# Side-chain swaps in a minibinder against a Hymenobacter DUF4440 protein

The target is a DUF4440 domain-containing protein from Hymenobacter. Its binding site spans strands rich in aromatic and aliphatic residues, together with neighbouring helices and loops that add polar and charged groups.

Target sequence: MQQQDMAKATACMSKNVRFLVNGEPVMSGRDSVTTYWLKRSFSNTSNLKPTPLQMNSDATMGYGTGYYTYDIKPMANLPKGATGRGSYMIASRKEGAIWQFAYIHLAEDPIKPNK

Starting design, a 66-residue helical minibinder: MTKEEAEALLESFEEMVESIEKTKSSRTTEKARAALRTFRRAVRSGKVSDQATFEFNIVLFFLLFS

Co-folded model of the target and the binder:
Amino acid sequence: MQQQDMAKATACMSKNVRFLVNGEPVMSGRDSVTTYWLKRSFSNTSNLKPTPLQMNSDATMGYGTGYYTYDIKPMANLPKGATGRGSYMIASRKEGAIWQFAYIHLAEDPIKPNK
Amino acid sequence: MTKEEAEALLESFEEMVESIEKTKSSRTTEKARAALRTFRRAVRSGKVSDQATFEFNIVLFFLLFS
């Protein structure tokens, strides 16, 4: 997947975006976050589903919290796949007229193999 | 928000949907397009709040990272 295909999506991220997920180094800036996103797009995961708990904003800032789940495809050490889950906190800042993601934090639970 | 601000947001969200179309499954793309149609309708009717635009921003995040 070419970086050019992703260029328009990265405009929705703050220049100084921070992306945190347990087990990974802190990702800072559009390039780092885009690289992680491409890596995830090549992974055995699918079907990301949020369950929002809070979504609040004013004219310039907003945050959303909740839970999420996703599927992990079968593979050698997970013959029936697995379920991913966790909680999230996402904050966006409005720059000019558009929302840009400023802070993304995922707290993932340990992977639970399907039976 | 002003009509001009709402139109700029719509354009930005259309760009996010374009990225979803290029990188995600057809099922995810259809969810993004349906959400965009609903948002575009709200902009045209003048019924767009800051909260609604932020909620849409979060919806697109999860479709983009799915």
């Amino acid at each position: 997947m070419q970086q050019q295909d992703m260029a328009k999506a990265t405009a929705c991220m703050s220049k100084n975006v921070r992306f945190l997920v347990n087990g990974e180094p802190v990702m800072s800036g559009r390039d780092s976050v885009t690289t992680y996103w491409l890596k995830r797009s090549f992974s055995n995961t699918s079907n990301l589903k949020p369950t929002p708990l809070q979504m609040n904003s004013d004219a310039t800032m907003g945050y959303g919290t909740g839970y999420y789940t996703y599927d992990i495809k079968p593979m050698a050490n997970l013959p029936k796949g697995a379920t991913g889950r966790g909680s999230y906190m996402i904050a966006s800042r409005k720059e000019g007229a558009i929302w840009q993601f400023a802070y993304i934090h995922l707290a993932e639970d340990p992977i639970k193999p399907n039976k | 928000m002003t009509k001009e601000e709402a139109e700029a947001l719509l354009e930005s969200f259309e760009e996010m949907v374009e990225s979803i179309e290029k990188t995600k499954s057809s099922r995810t793309t259809e969810k993004a397009r349906a959400a965009l149609r609903t948002f575009r309708r709200a902009v045209r009717s003048g019924k767009v709040s800051d909260q609604a635009t932020f909620e849409f921003n979060i919806v697109l995040f999860f479709l983009l990272f799915s």

Binder helix 3 lies across the target's strands, presenting F54, I58, F61 and F62, and reaches target W37 with L64 and F65. Binder helix 1 runs from target A97, I98 and W99 toward the target helix bearing D5 and K8.

All structures and binding effects here are predictions from modelled interfaces, not measurements. Each variant is made from, and compared with, the working design, meaning the best design so far.

## Variant 1: E5→A and Q51→N

With E5→A and Q51→N, computed binding goes down sharply. Binder E5 in helix 1 rests against target A97, while Q51 in helix 3 hydrogen-bonds to target S57 and the backbone of target M55. The variant cannot be placed reliably on the target. Asparagine, one carbon shorter than glutamine, may fail to reach those partners, but the effects of the two swaps cannot be separated.

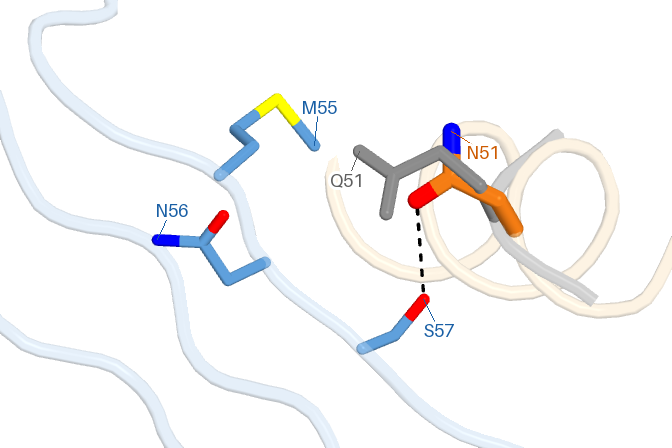
Q51→N beside target M55, N56 and S57, with the old side chain gray, the new one orange and target residues blue. Throughout, dashed lines are the polar contacts of just the one model drawn; the discussion ignores those that don't recur across predictions.

## Variant 2: F62→M

F62→M is predicted to weaken binding greatly. The original ring, on helix 3, sits in a hydrophobic patch formed by target L48, P50, Y88 and I90, and with methionine no dependable complex emerges. Both side chains are nonpolar, so the patch probably needs the breadth and rigidity of a ring as well.

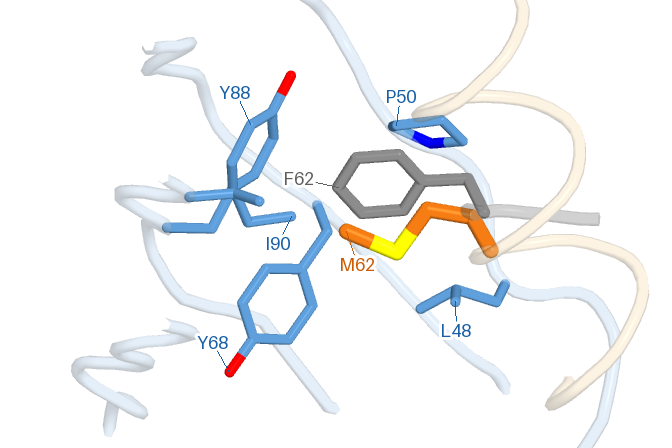
F62→M among target L48, P50, Y68, Y88 and I90.

## Variant 3: S12→F

The S12→F variant scores below the working design. Serine in helix 1 touches target I98, and phenylalanine also reaches target A11 and C12. Binder E15 gains a salt bridge to target K8, but binder M16 leaves target F101 and binder S19 loses its hydrogen bond to the target's A9 backbone. The added bulk may unsettle the rest of the helix.

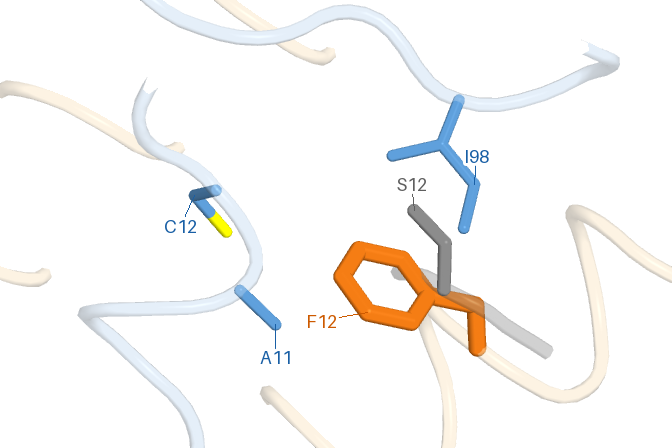
S12→F beside target A11, C12 and I98.

## Variant 4: D50→F and N57→I

Together, D50→F and N57→I come out behind in the prediction. In helix 3, D50 forms a salt bridge with target K94, and N57 hydrogen-bonds to target S92. Both links disappear as the binder shifts: F50 lies against target residues including M55, Y63 and W99, and I57 against target C12, W99 and F101. The extra nonpolar contact seems not to repay the lost polar pairings, though either swap could be responsible.

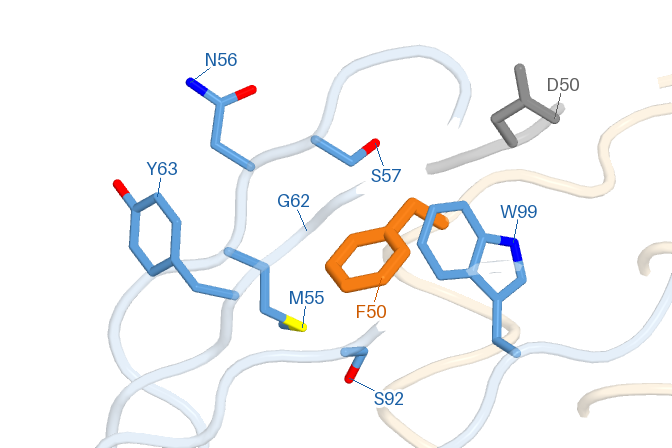
D50→F with target M55, N56, S57, G62, Y63, S92 and W99.

## Variant 5: T53→N and F65→L

A binder with T53→N and F65→L is less likely to bind, by the model. Binder position 53 trades a hydrogen bond to target W99 for one to the backbone of target A97. At the end of helix 3, leucine keeps target W37 but exchanges target M13 and F19 for L38, F42 and L48, and the backbone hydrogen bond to target R40 is lost. The binder also shifts, so the cost may be spread across the interface.

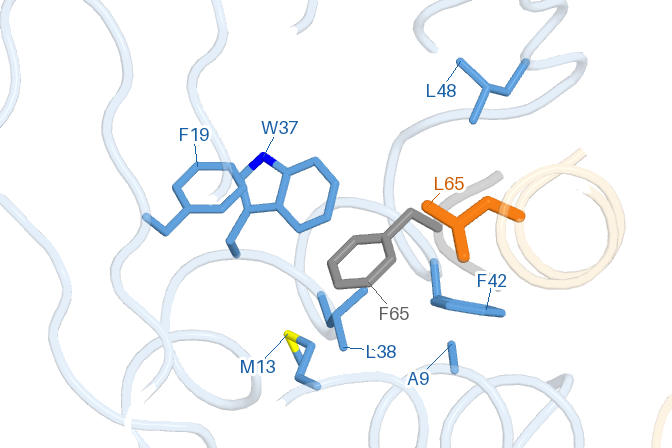
F65→L near target M13, F19, W37, L38, F42 and L48.

## Variant 6: F54→W

Computed binding drops steeply with F54→W. Binder F54, on helix 3, nestles against target S57, G62, Y63, G64, S92 and W99. Glycines have no side chain and can leave a shallow hollow for a flat ring. Tryptophan gives no trustworthy placement, perhaps because its fused rings do not match that hollow.

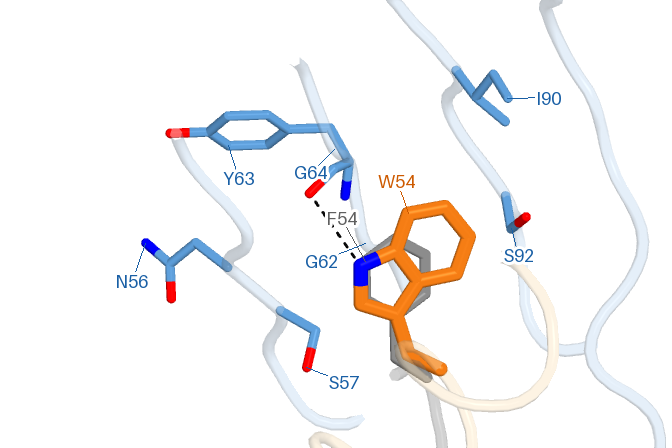
F54→W near target S57, G62, Y63, G64 and S92.

## Variant 7: L9→W

L9→W is predicted to strengthen binding. Leucine in helix 1 touches target A97, I98 and W99; tryptophan keeps I98 and W99, and its broad face plausibly covers these hydrophobic residues better.

The surrounding changes are mixed. Binder M1 gains contact with target K94 and binder M16 moves from target F101 to K8, but binder S19 loses its hydrogen bond to target A9, and binder R27 approaches the like-charged target K49. W9 is carried forward in the working design.

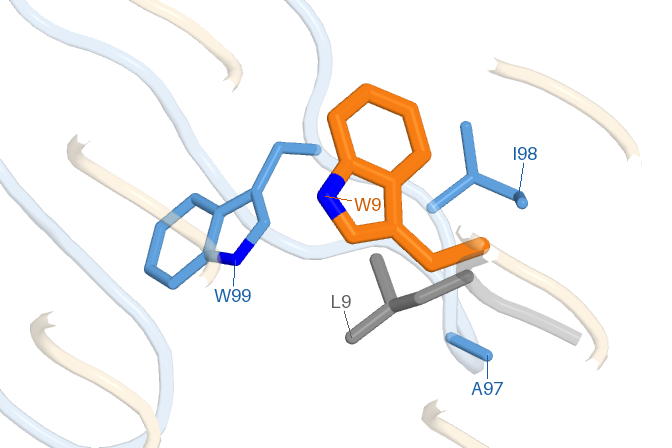
L9→W beside target A97, I98 and W99.

## Variant 8: F54→H

F54→H scores far below the new working design. Here the phenylalanine contacts target N56, S57, G62, Y63, S92 and W99, whereas histidine leaves the binder's position uncertain. Histidine is aromatic too, but smaller and more polar, which suggests that a flat ring alone is insufficient.

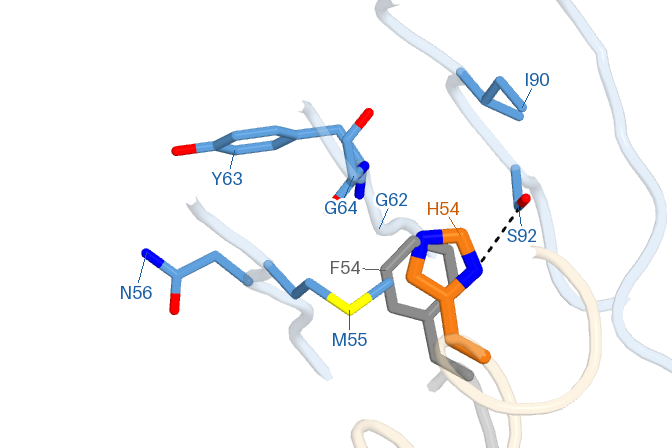
F54→H near target N56, G62, Y63, G64 and S92.

## Variant 9: W9→A and F62→M

Pairing W9→A with F62→M sends computed binding far down. Alanine removes the ring that covers target I98 and W99, methionine replaces the one against target L48, P50, Y88 and I90, and no clear bound arrangement remains. F62→M alone is very costly in the starting design, so this result says little about the alanine's share.

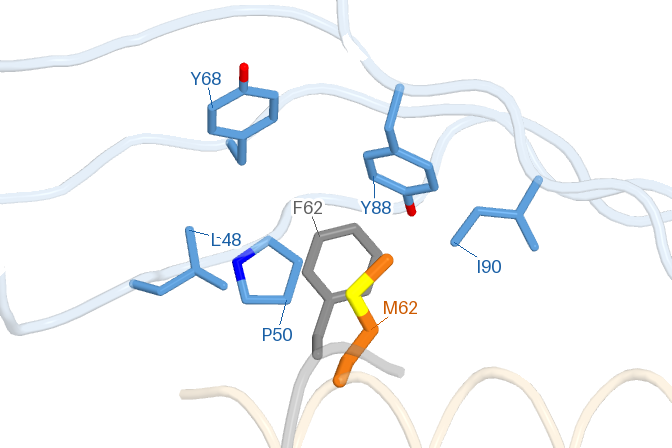
F62→M with target L48, P50, Y68, Y88 and I90.

## Variant 10: F65→M

F65→M leaves computed binding about the same. Methionine preserves contact with target F19 and W37 and the backbone hydrogen bond to target R40. It gives up target M13 while settling against target Y36 and R40. A flexible nonpolar chain can apparently stand in for the ring at this end of helix 3, but without a clear gain the working design keeps F65.

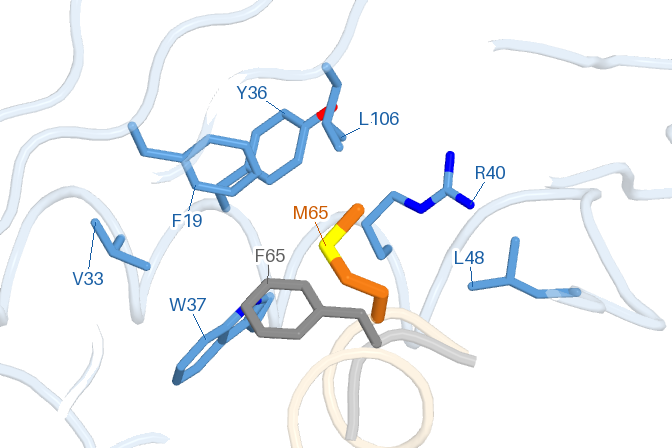
F65→M near target F19, V33, Y36, W37 and R40.

## Variant 11: N57→F

With N57→F, the design is much less likely to bind, by the model. Asparagine in the middle of helix 3 hydrogen-bonds to target S92 while fitting against target W99 and F101. Phenylalanine cannot make that bond and may crowd these aromatic neighbours, although the modelled complex is too uncertain to show it.

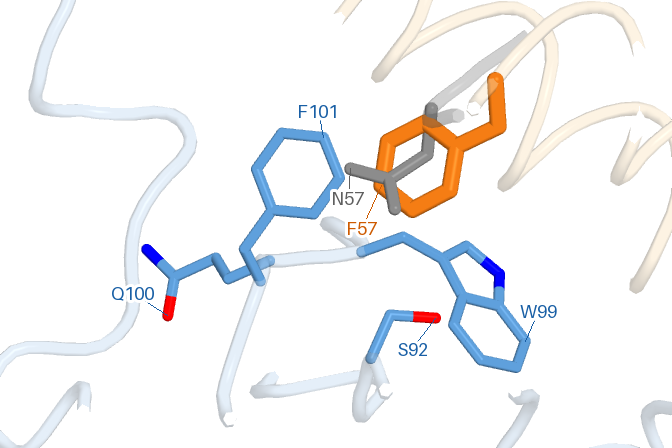
N57→F beside target S92, W99, Q100 and F101.

## Variant 12: M1→V and F54→M

The combination of M1→V and F54→M falls far behind in the prediction. Binder M1, ahead of helix 1, touches target K94, and binder F54 occupies the hollow by target G62, Y63 and W99. The variant has no reliable fit to inspect. Given the earlier swaps at position 54, loss of the ring is the likelier cause, though valine may contribute.

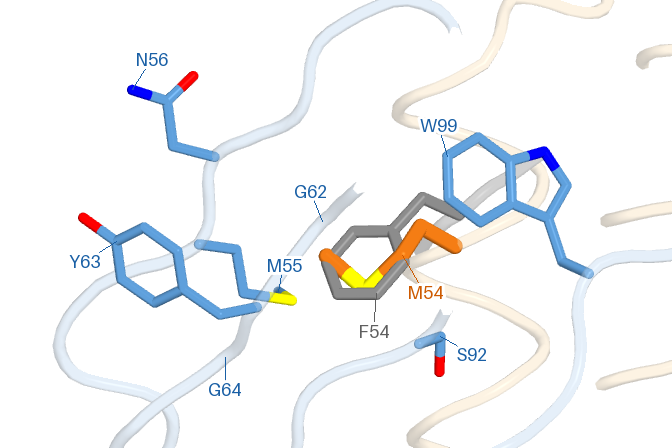
F54→M near target G62, Y63, G64, S92 and W99.

## Variant 13: F62→M

Made alone with W9 in place, F62→M is again predicted to weaken binding severely. Without the ring against target L48, P50, Y88 and I90, the model finds no convincing way to seat the binder. The gain in helix 1 apparently cannot compensate for this loss in helix 3.

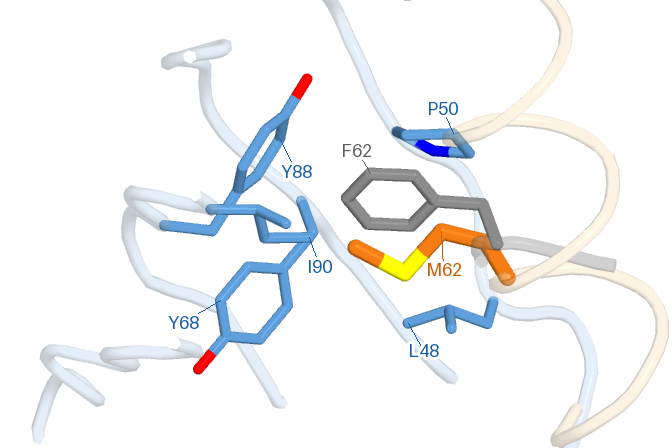
F62→M beside target L48, P50, Y68, Y88 and I90.

## Variant 14: F54→D

Computed binding goes down heavily with F54→D. A short, charged side chain replaces the ring lying against target G62, Y63 and W99, and the binding geometry becomes unclear. Aspartate would fill little of the hollow, and stripping water from its charge is probably costly as well.

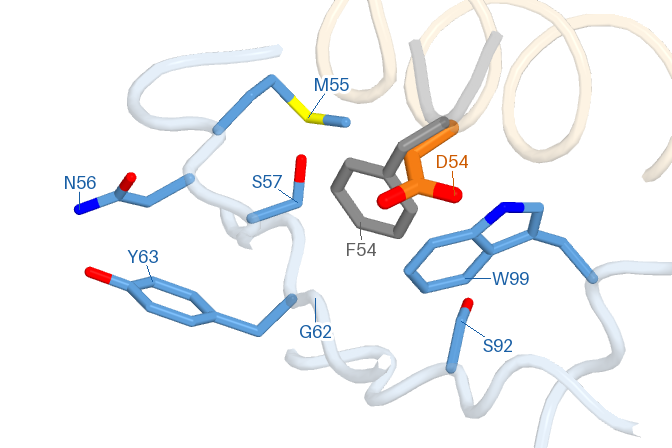
F54→D with target N56, S57, G62, Y63, S92 and W99.

## Variant 15: F54→H and I58→V

The variant carrying F54→H and I58→V scores far below the working design. Binder I58, one helical turn from F54, contacts target M55 and I90, and valine shortens it by a carbon. No credible complex results. Because F54→H alone already causes a large predicted loss, the effect of valine remains unknown.

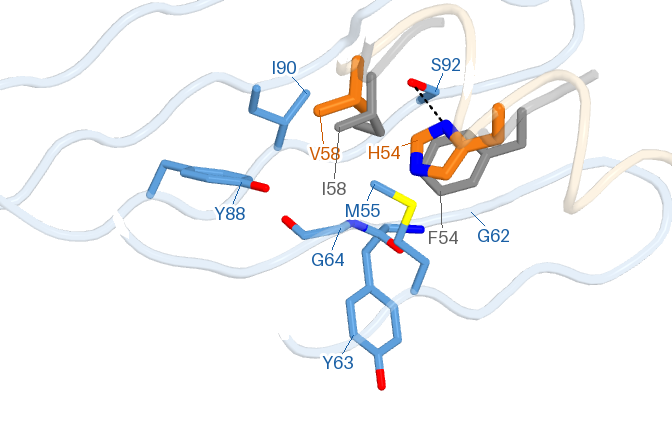
F54→H and I58→V near target M55, G62, Y63, Y88, I90 and S92.

## Variant 16: F54→I and S66→N

F54→I with S66→N comes out well behind in the prediction, a large loss. The binder's terminal S66 only grazes target N47 and L48, while F54 is closely surrounded by target residues including Y63 and W99. The new side chains cannot be located with confidence. Branched isoleucine is probably a poor substitute for a flat ring, though this pair does not isolate it.

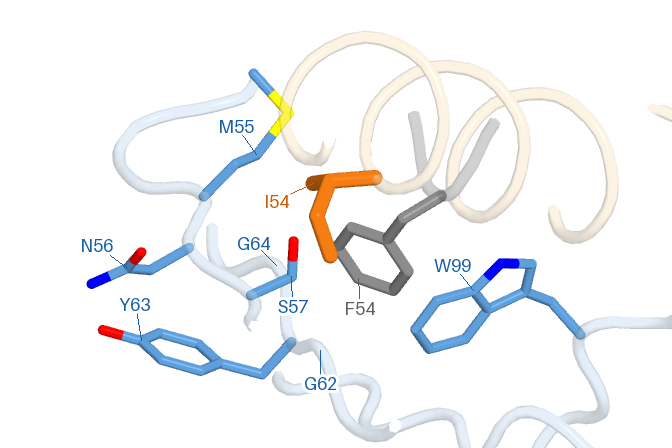
F54→I near target N56, S57, G62, Y63, G64 and W99.

## Variant 17: F61→S

By the model, F61→S makes binding much less likely. Binder F61 projects from helix 3 into a hydrophobic cluster of target F19, I90, F101 and I104. With serine, the prediction settles on no firm placement. A small polar side chain would presumably leave that cluster uncovered.

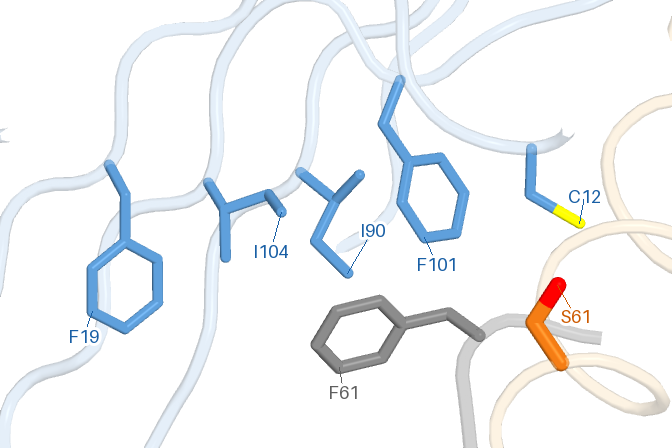
F61→S among target C12, F19, I90, F101 and I104.

## Variant 18: S19→T and K22→H

With S19→T and K22→H, computed binding goes up. In helix 1, S19 hydrogen-bonds to the backbone of target D5, whereas threonine, with its extra methyl group, rests against target D5 and W37. Binder K22 forms a salt bridge with target D5 but also lies near the positive target K8. Histidine, usually neutral, holds D5 through a hydrogen bond without that like-charge pairing.

Elsewhere, binder T23 gains contact with target W37 as binder K24 loses it, and binder K31 hydrogen-bonds to target N47. Closer packing and reduced repulsion may both help, but neither swap is tested alone. Both join the working design.

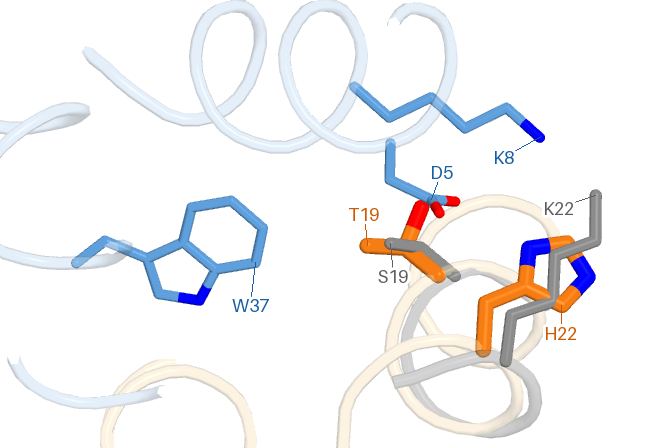
S19→T and K22→H beside target D5, K8 and W37.

## Variant 19: E18→K and L64→Y

E18→K and L64→Y together are predicted to weaken binding. Binder E18 in helix 1 forms a salt bridge with target K8, while lysine there finds no lasting partner. In helix 3, tyrosine keeps leucine's contacts with target C12 and W37 and adds a hydrogen bond to the backbone of target A9. Meanwhile, binder T19 leaves target D5, and binder H22 loses its hydrogen bond to it. The charge reversal is a plausible cause, but the larger tyrosine may also displace helix 1.

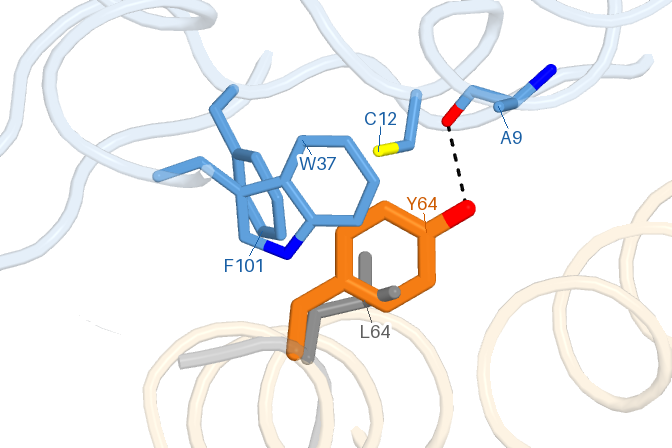
L64→Y near target A9, C12, W37 and F101.

## What this target wants from a binder

The best design overall carries L9→W, S19→T and K22→H, and its computed binding is far above that of the starting design.

Final sequence: MTKEEAEAWLESFEEMVETIEHTKSSRTTEKARAALRTFRRAVRSGKVSDQATFEFNIVLFFLLFS

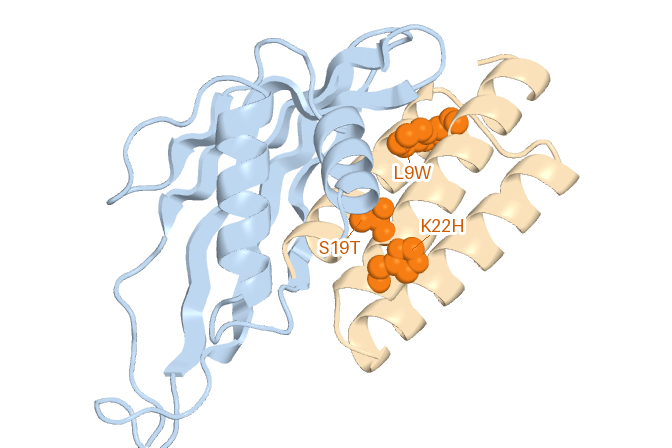
The whole final complex, with the target pale blue, the binder pale orange and the side chains that differ from the start as orange spheres.

The predictions favor phenylalanine at binder positions 54, 61 and 62, where helix 3 appears to anchor on the target's strands. F54 fits the hollow by target G62 and Y63, F61 covers target F101 and I104, and F62 meets target P50 and Y88. Every replacement tried at these positions comes with a large predicted loss. Binder position 65 is more forgiving and accepts methionine.

Around this core, the predictions favor keeping polar partners: a compact N57 for target S92 and, on the weaker evidence of paired swaps, D50 for target K94, Q51 for the target's M55 backbone and E18 for target K8. Along helix 1, they favor tryptophan at position 9 over target I98 and W99, and the T19 and H22 pair beside target D5. They disfavor bulky rings at binder positions 12 and 57 and, more tentatively, positive charge near target K8.